# Editing a minibinder against a teleost SAM domain-containing 3-like protein

The target is Sterile alpha motif domain-containing 3-like, from Teleostei.

Target sequence: MRITTIPLIPKFMSQLDKYTTKLPGVFRKKGGVAGRTINTLAVIDQNDTIATRRACHLKALAVYLNEDPGKLMKEYMDVNCDDAVRDMNQTVIGIYVAKHEGADVDDPPEDIGIVVEGVQVLQDLKDVANACALLFGIMYCLNLSYPSDLKYTFEFLQKILMELDVHRLSNKIQILKNKLLA

Starting binder sequence: MKSKEELKDEFFKKNPNLKKFIDRKVKKKYGKLLKKGLSKEEAEEFIEDEFEEKLYDLIEILLQ

Backbone model:
């Protein structure tokens, strides 16, 4: 199935929201450091907008899969400083979130964009979940390789949320899918 | 009603870094095809048939 036969943003968001009712229950059963991290994210979500809830669920997904959401969503207080520029130049794929120094949890980011192979290809994006959907769309359309340290997160985005090329689920994603459908 | 080419041009005008990235990918792929022994014309046809379709798919997604 070609990705253009599916409206990317509506499909991504409706599927993410659909699993929102099941994800907390599945995630809460995760033990160890990952489970404690997920529980912290769930407390933050109680008072947030739909955009923040979606972002928290995407972060919790990565943690549940034993992957680092910071490898996908990179926060910077000053995107123009030497360290930030160097980090983005070395980034194969990622979402950057620009925040001003001293920003509260509730303060909106100053900018959200996408970096691919060291290039800031998109900026001024609506929110983190939209950026995630667009990053996936770029990667899928251009047949870019998923980063090894986020492989299960991207597999979930592709095969569970977007339902594209759903053959040969990894054991980890098959187990998660079974728990979500139970 | 804007043509497919007009939408492509407007999209890249708004997103010059993405255009630059895609142009780089096309150039790299073209070079690989020549190294594999394709003629200039064969490599250009492959790029037009395979990569341009993916580009239009991407533009449609981003314009939704």
């Amino acid at each position: 199935m070609r990705i253009t036969t599916i409206p990317l943003i509506p499909k991504f968001m409706s599927q993410l929201d659909k699993y929102t009712t099941k994800l907390p229950g599945v995630f809460r059963k995760k033990g160890g450091v990952a489970g404690r991290t997920i529980n912290t994210l769930a407390v933050i979500d109680q008072n947030d907008t739909i955009a923040t809830r979606r972002a928290c669920h995407l972060k919790a997904l990565a943690v549940y899969l034993n992957e680092d959401p910071g490898k996908l969503m990179k926060e910077y207080m000053d995107v123009n400083c030497d360290d930030a520029v160097r980090d983005m130049n070395q980034t194969v794929i990622g979402i950057y979130v620009a925040k001003h120094e001293g920003a509260d949890v509730d303060d909106p980011p100053e900018d959200i964009g996408i970096v691919v192979e060291g290039v800031q290809v998109l900026q001024d994006l609506k929110d983190v979940a939209n950026a995630c959907a667009l990053l996936f769309g770029i990667m899928y359309c251009l047949n870019l390789s998923y980063p090894s340290d986020l492989k299960y997160t991207f597999e979930f985005l592709q095969k569970i949320l977007m339902e594209l090329d759903v053959h040969r689920l990894s054991n980890k994603i098959q187990i998660l899918k079974n728990k979500l459908l139970a | 009603m804007k043509s497919k080419e007009e939408l492509k041009d407007e999209f890249f005008k708004k997103n010059p870094n993405l255009k630059k990235f895609i142009d780089r990918k096309v150039k790299k792929k073209y070079g690989k095809l020549l190294k594999k022994g394709l003629s200039k014309e064969e490599a250009e046809e492959f790029i037009e048939d395979e990569f341009e379709e993916k580009l239009y798919d991407l533009i449609e997604i981003l314009l939704q």

All structures and outcomes below are computed rather than measured, and real binding may differ.

## F21Y and K25S

The binder is altered by F21Y and K25S, and its predicted grip tightens. On the binder's second helix, Y21 keeps the phenylalanine's contacts with target V116, E117 and V121 and trades L142 for V119, while S25 gives up a salt bridge to E117. Binder I22 and K54 take over at L142. Tyrosine may suit this partly polar patch, although the edits cannot be separated. This design becomes the running best.

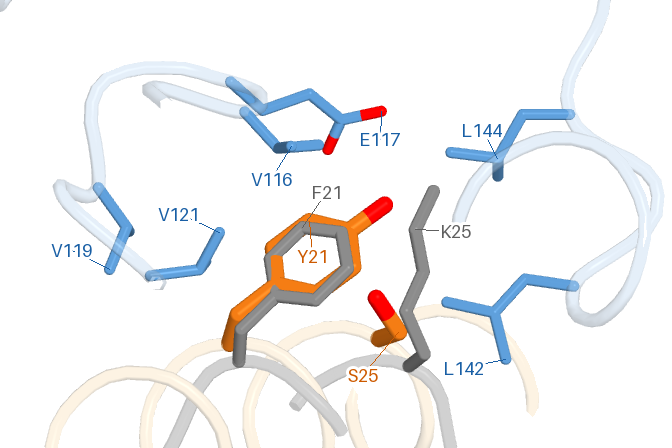
F21Y and K25S near target V116, E117, V119, V121 and L142, with old side chains gray, new ones orange and target residues blue. In every panel, a dashed line is a polar contact in that particular model; some don't hold up in repeat predictions, and the text doesn't count them.

## E53K and K54H

The model suggests that E53K and K54H leave affinity lower than in the running best. On the binder's third helix, K53 loses the glutamate's salt bridge to target R2, and H54 only grazes C141 where the lysine lay against L142. Reversing the charge beside an arginine plausibly contributes. Neither edit is kept.

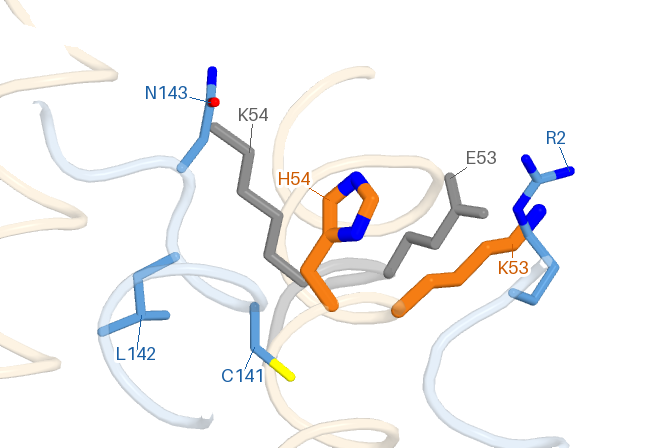
E53K and K54H beside target R2, C141 and L142.

## L62M and L63I

Swapping in L62M and L63I is predicted to make a stronger binder. Near the binder's C-terminus, L62 hardly reaches target L122 and L134, whereas the longer, flexible methionine settles against both. Position 63 makes no lasting contact with either side chain, so M62 is the likelier contributor. Both edits are carried forward.

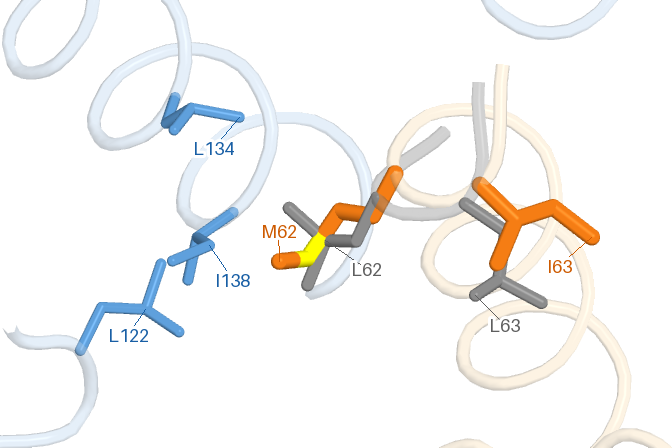
L62M and L63I with target L122, L134 and I138.

## L18R and R24Q

In the computation, L18R and R24Q appear to compromise binding severely. Binder R18 still lies against target V121 and adds a hydrogen bond to its backbone, but brings a charge to a hydrophobic contact. Q24 loses the arginine's hydrogen bond to the backbone of target E117. Either change could outweigh the new bond, and both are dropped.

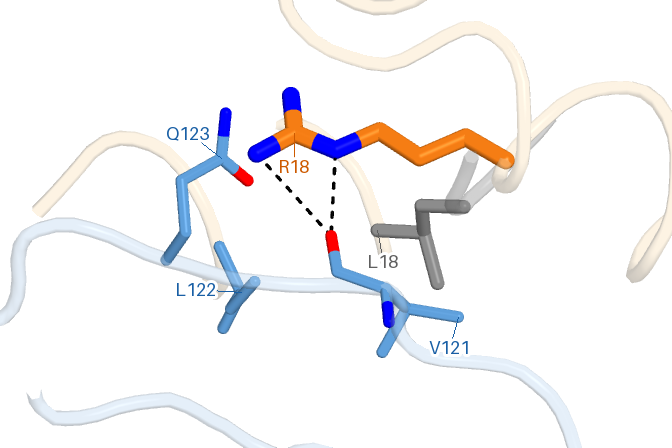
L18R beside target V121, L122 and Q123.

## N17V and E60P

With N17V and E60P, the modelled interaction is badly undermined. Binder V17 still touches target V121, but its side chain cannot reproduce the asparagine's hydrogen bond to the Q120 backbone. P60 loses contact with target T4 and, lacking an amide hydrogen, may distort the third helix. The binder shifts on the target, and the running best stands.

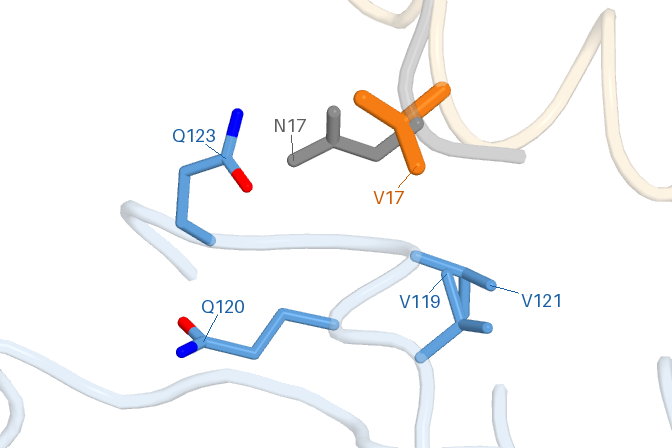
N17V beside target V119, Q120 and V121.

## E53Y and E60D

Binding is modelled for E53Y and E60D, which hurt it greatly. Binder Y53 rests against target R2 but cannot form the glutamate's salt bridge. The shorter D60 scarcely reaches target T4, and binder I61 also lets go of T4. A looser hold on the target's N-terminal loop is a reasonable explanation. The edits are discarded.

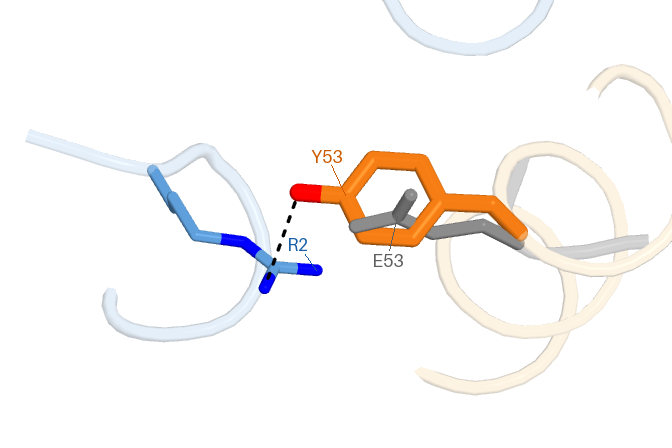
E53Y beside target R2.

## N17Y and R24D

The binder receives N17Y and R24D, and its expected grip loosens sharply. Binder Y17 covers target V119 and V121 but forfeits the hydrogen bond to Q120. D24 loses the bond to target E117, whose charge may now repel it. As with V17, the binder changes position, which suggests that polar contacts help locate the second helix. Neither edit is retained.

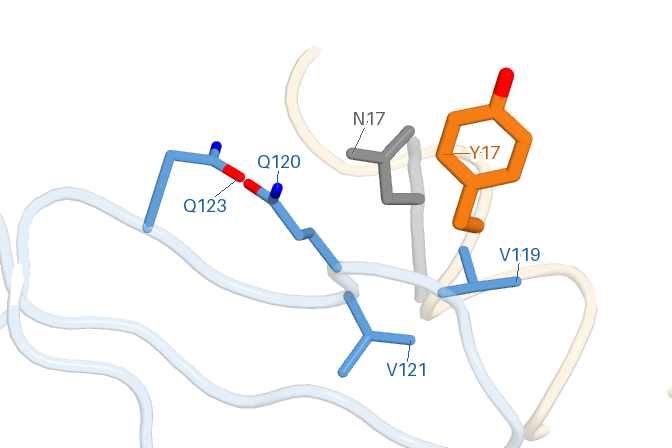
N17Y beside target V119, Q120 and V121.

## K8A and Y21F

The model suggests that K8A and Y21F lower affinity. Binder position 8, in the first helix, has no stable target contact before or after. Without the hydroxyl, F21 loses a hydrogen bond to target E117 and moves from V119 and V121 toward L142 and L144. The binder shifts, and its R24 and E53 lose their polar links to the target. The hydroxyl probably helps in this setting, though an effect of A8 on the fold cannot be excluded. The running best is unchanged.

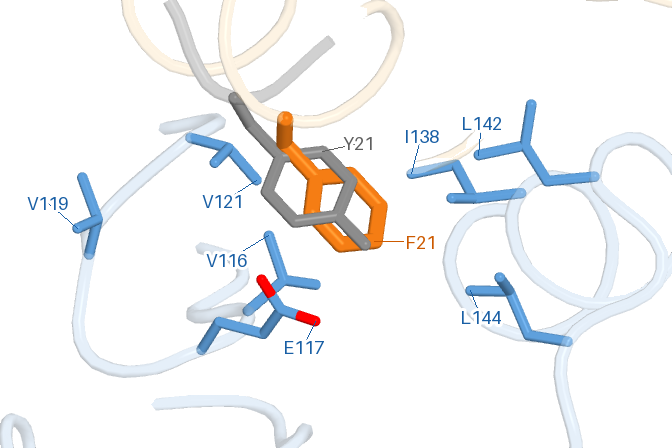
Y21F among target V116, E117, V119, V121, L142 and L144.

## Y21L, S25H, L38F and I61E

Introducing Y21L, S25H, L38F and I61E is expected to strengthen binding. Binder L21 contacts target V116, E117 and L142 but loses the tyrosine's hydrogen bond to E117. H25 supplies one instead and also lies against L142 and L144, where serine made no contact. Binder position 38, in a loop, stays off the target.

Binder I61 had touched target I3, T4, L8, G137 and C141. E61 instead lies along P7 and L8 and hydrogen-bonds to the backbone of L8 and I9, a natural role for a carboxylate beside a loop's amide groups. In the shifted arrangement, binder N15 bonds to target Q123, while the salt bridge from binder E53 to target R2 disappears. The new polar anchors may account for the gain, but no edit is isolated. All four enter the running best.

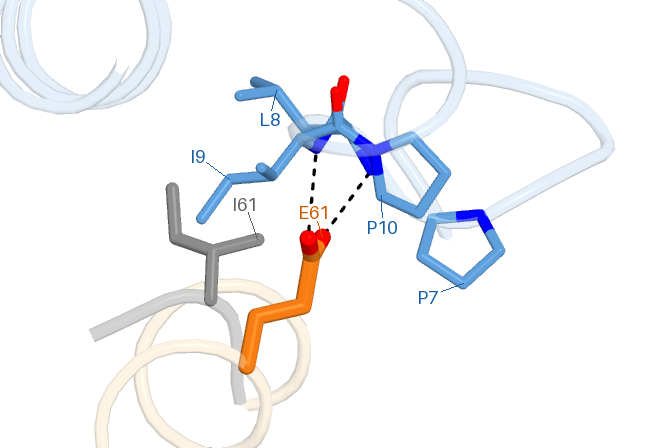
I61E beside target P7, L8, I9 and P10, with the old binder laid onto the new pose.

## K14Y and M62F

By the prediction, K14Y and M62F appear to compromise binding. Either side chain at binder position 14 only brushes target Q123. F62 keeps the methionine's contact with target L134 but exchanges L122 for L125, and binder D57 loses a hydrogen bond to the target R2 backbone. A rigid ring may fit between L122 and L134 less readily than a flexible chain. Both edits are set aside.

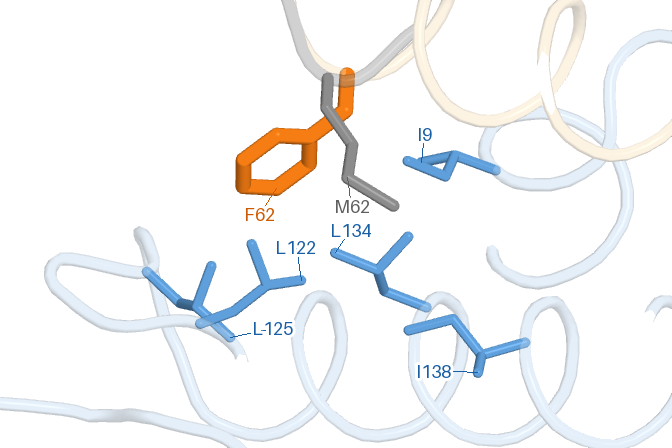
M62F among target L122, L125 and L134.

## R24K, I47V, F51I and L55M

Through R24K, I47V, F51I and L55M, the predicted interaction is reinforced. Binder K24 preserves the salt bridge that R24 now makes to target E117, and position 47 remains away from the target. I51 largely withdraws from target L142, while M55 adds I138 to the leucine's contacts with C141 and L142. Binder L58 also gains target L134. Closer packing of the third helix against this hydrophobic surface is a plausible cause, and all four edits are carried forward.

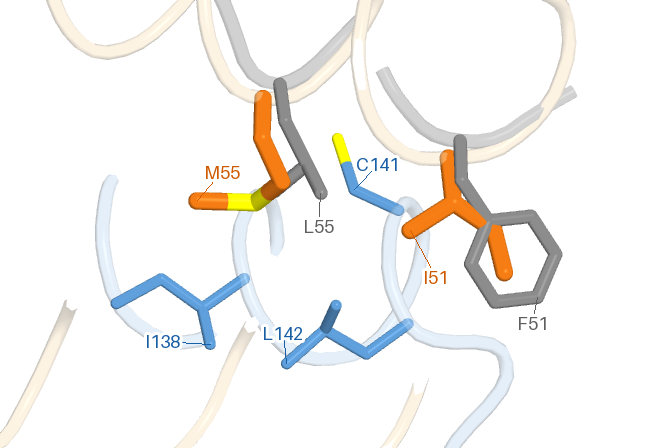
L55M and F51I against target I138, C141 and L142.

## K14P, N15Y, I22F and L58M

Binding is computed for K14P, N15Y, I22F and L58M, which hurt it substantially. Binder P14 remains marginal to the interface, and Y15 trades a hydrogen bond to target Q123 for contact with L122. M58 keeps the leucine's partners, target L8, L134, G137 and I138. The larger F22 reaches target I138 and L142, while binder M55 loses both, along with C141. The ring may displace the methionine, and proline may strain the end of the first helix. None is kept.

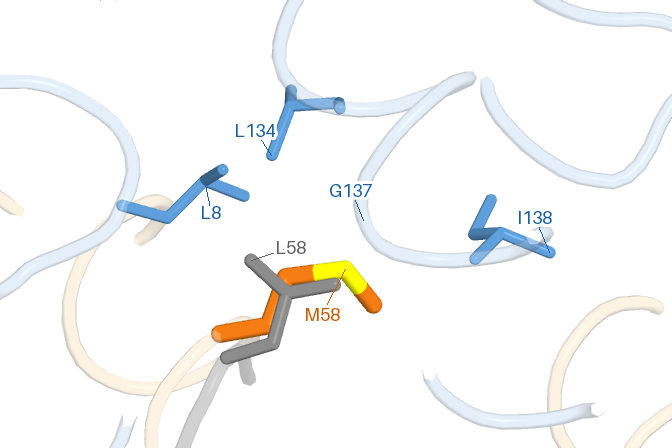
L58M among target L8, L134, G137 and I138.

## I22V and E48H

The binder is altered by I22V and E48H, and its predicted grip stays about the same. Binder V22, like the isoleucine, only skims target L142, and position 48 has no persistent contact. Binder L18 loses target L122 without evident cost. These peripheral positions seem to tolerate the changes, but the running best is not replaced.

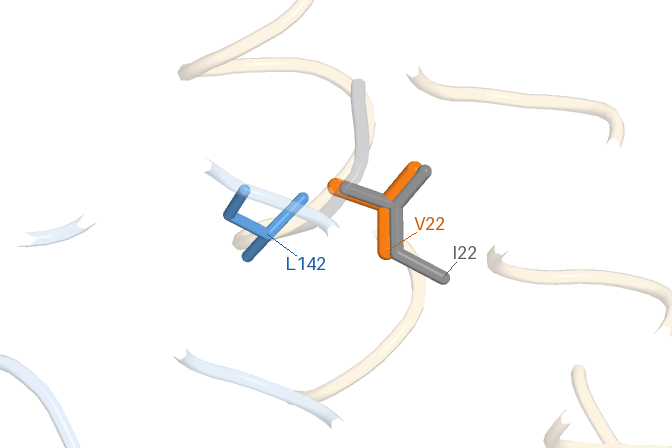
I22V beside target L142.

## F11V, D49E, K54R and M55F

The model suggests that F11V, D49E, K54R and M55F leave affinity far lower. Binder V11 loses the phenylalanine's contact with target L122, and E49 gives up a faint one with M1. R54 leaves target M1, touches C141 and bonds to the Y140 backbone, but sits close to the positive R2. F55 keeps the methionine's partners, yet binder L58 and M62 lose target L8 and L134, respectively. Repulsion and poorer packing may both contribute, and the edits are dropped.

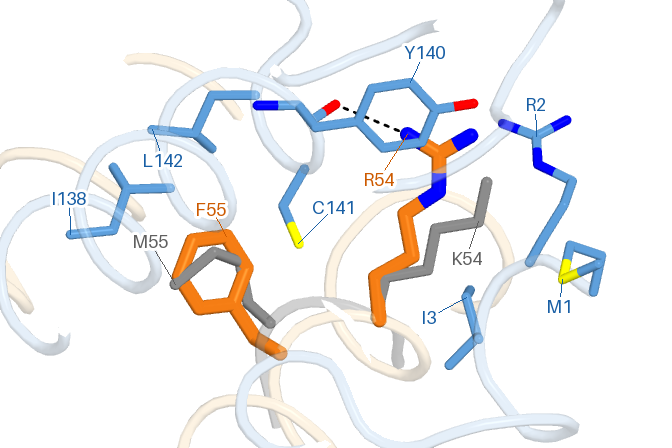
K54R and M55F near target R2, I138, Y140, C141 and L142.

## H25K, G31D, L58F and M62I

Swapping in H25K, G31D, L58F and M62I is predicted to give a weaker binder. Binder K25 replaces the histidine's hydrogen bond to target E117 with a salt bridge, and position 31 stays clear of the target. F58 adds target C141 to the leucine's contacts, but binder M55 loses I138. The shorter I62 holds target L134 without reaching L122. Poorer hydrophobic fit may outweigh the added charge pair. The running best stands.

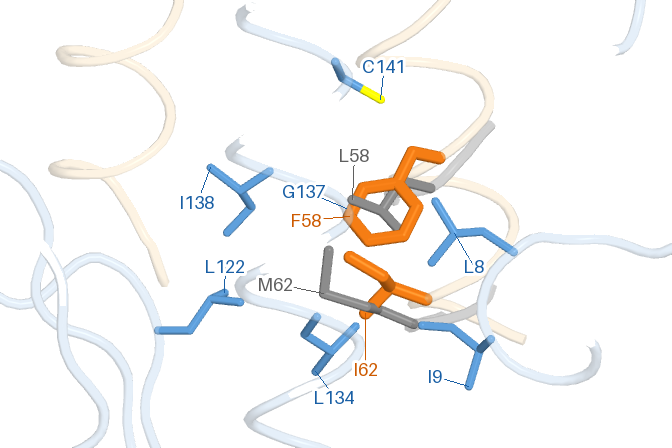
L58F and M62I near target L8, L122, L134, I138 and C141.

## L21W, H25Y, E50F and K54V

In the model, L21W, H25Y, E50F and K54V appear to compromise binding heavily. Binder W21 extends to target I138 and L144 and hydrogen-bonds to E117, while Y25 leaves E117 for a bond to the L142 backbone. Binder F50 gains target I3, and V54 moves from M1 to C141. Meanwhile, binder M55 loses target I138 and C141, and binder N15 loses its bond to Q123. The bulky rings may crowd out established contacts, and none of the edits is retained.

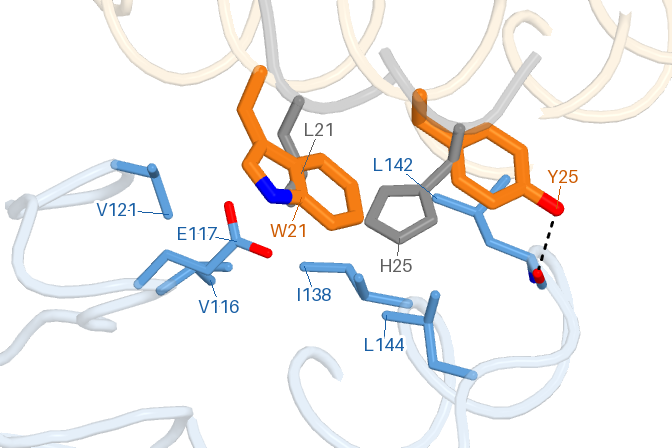
L21W and H25Y near target V116, E117, I138, L142 and L144.

## K24L, K54Q, L58A and E61I

With K24L, K54Q, L58A and E61I, the expected interaction is greatly undermined. Binder L24 cannot form the salt bridge to target E117, and the small A58 all but vacates the leucine's site around L8 and L134. I61 touches target P10 but loses the backbone bonds to L8 and I9. Binder Q54 gains contacts along target R2 to T4 and a bond to the I3 backbone, apparently too little to compensate. These edits are discarded.

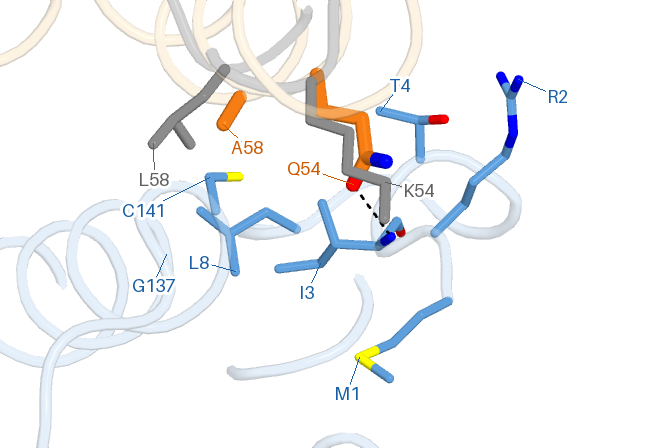
K54Q and L58A near target R2, I3, T4, L8 and G137.

## The overall best design

The best design is the one that gains R24K, I47V, F51I and L55M. Relative to the start, it also carries F21L, K25H, L38F, I61E, L62M and L63I. It is predicted to bind far better than the starting design, and its interface is modelled with confidence.

Final binder sequence: MKSKEELKDEFFKKNPNLKKLIDKHVKKKYGKLLKKGFSKEEAEEFVEDEIEEKMYDLIEEMIQ

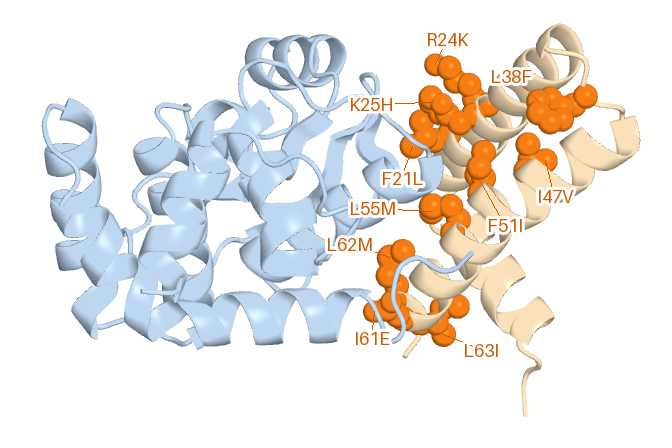
The whole final complex, with the target pale blue, the binder pale orange and side chains that differ from the start shown as orange spheres.

## What the predictions favor

The predictions favor moderately sized hydrophobic side chains bordered by polar anchors, although the grouped edits leave each position's share uncertain. On the binder's third helix, M55 and L58 cover the target surface formed by L8, L134, G137, I138, C141 and L142, and the flexible M62 spans L122 and L134. Binder F11 and L18 also meet target L122, while binder L21 lies against V116 and L142.

Around this core, the model favors a positive side chain at binder position 24 and histidine at 25, both facing target E117. It also favors asparagines at binder positions 15 and 17, bonding to target Q123 and the Q120 backbone, and glutamate at 61, bonding to the backbone of L8 and I9.

The changes to avoid, by these predictions, are removing those anchors without replacement, adding charge at binder position 18, bringing positive charge close to target R2, placing proline in a helix and shrinking binder L58 to alanine. Large rings that add contacts of their own while binder M55 loses its packing are also disfavored.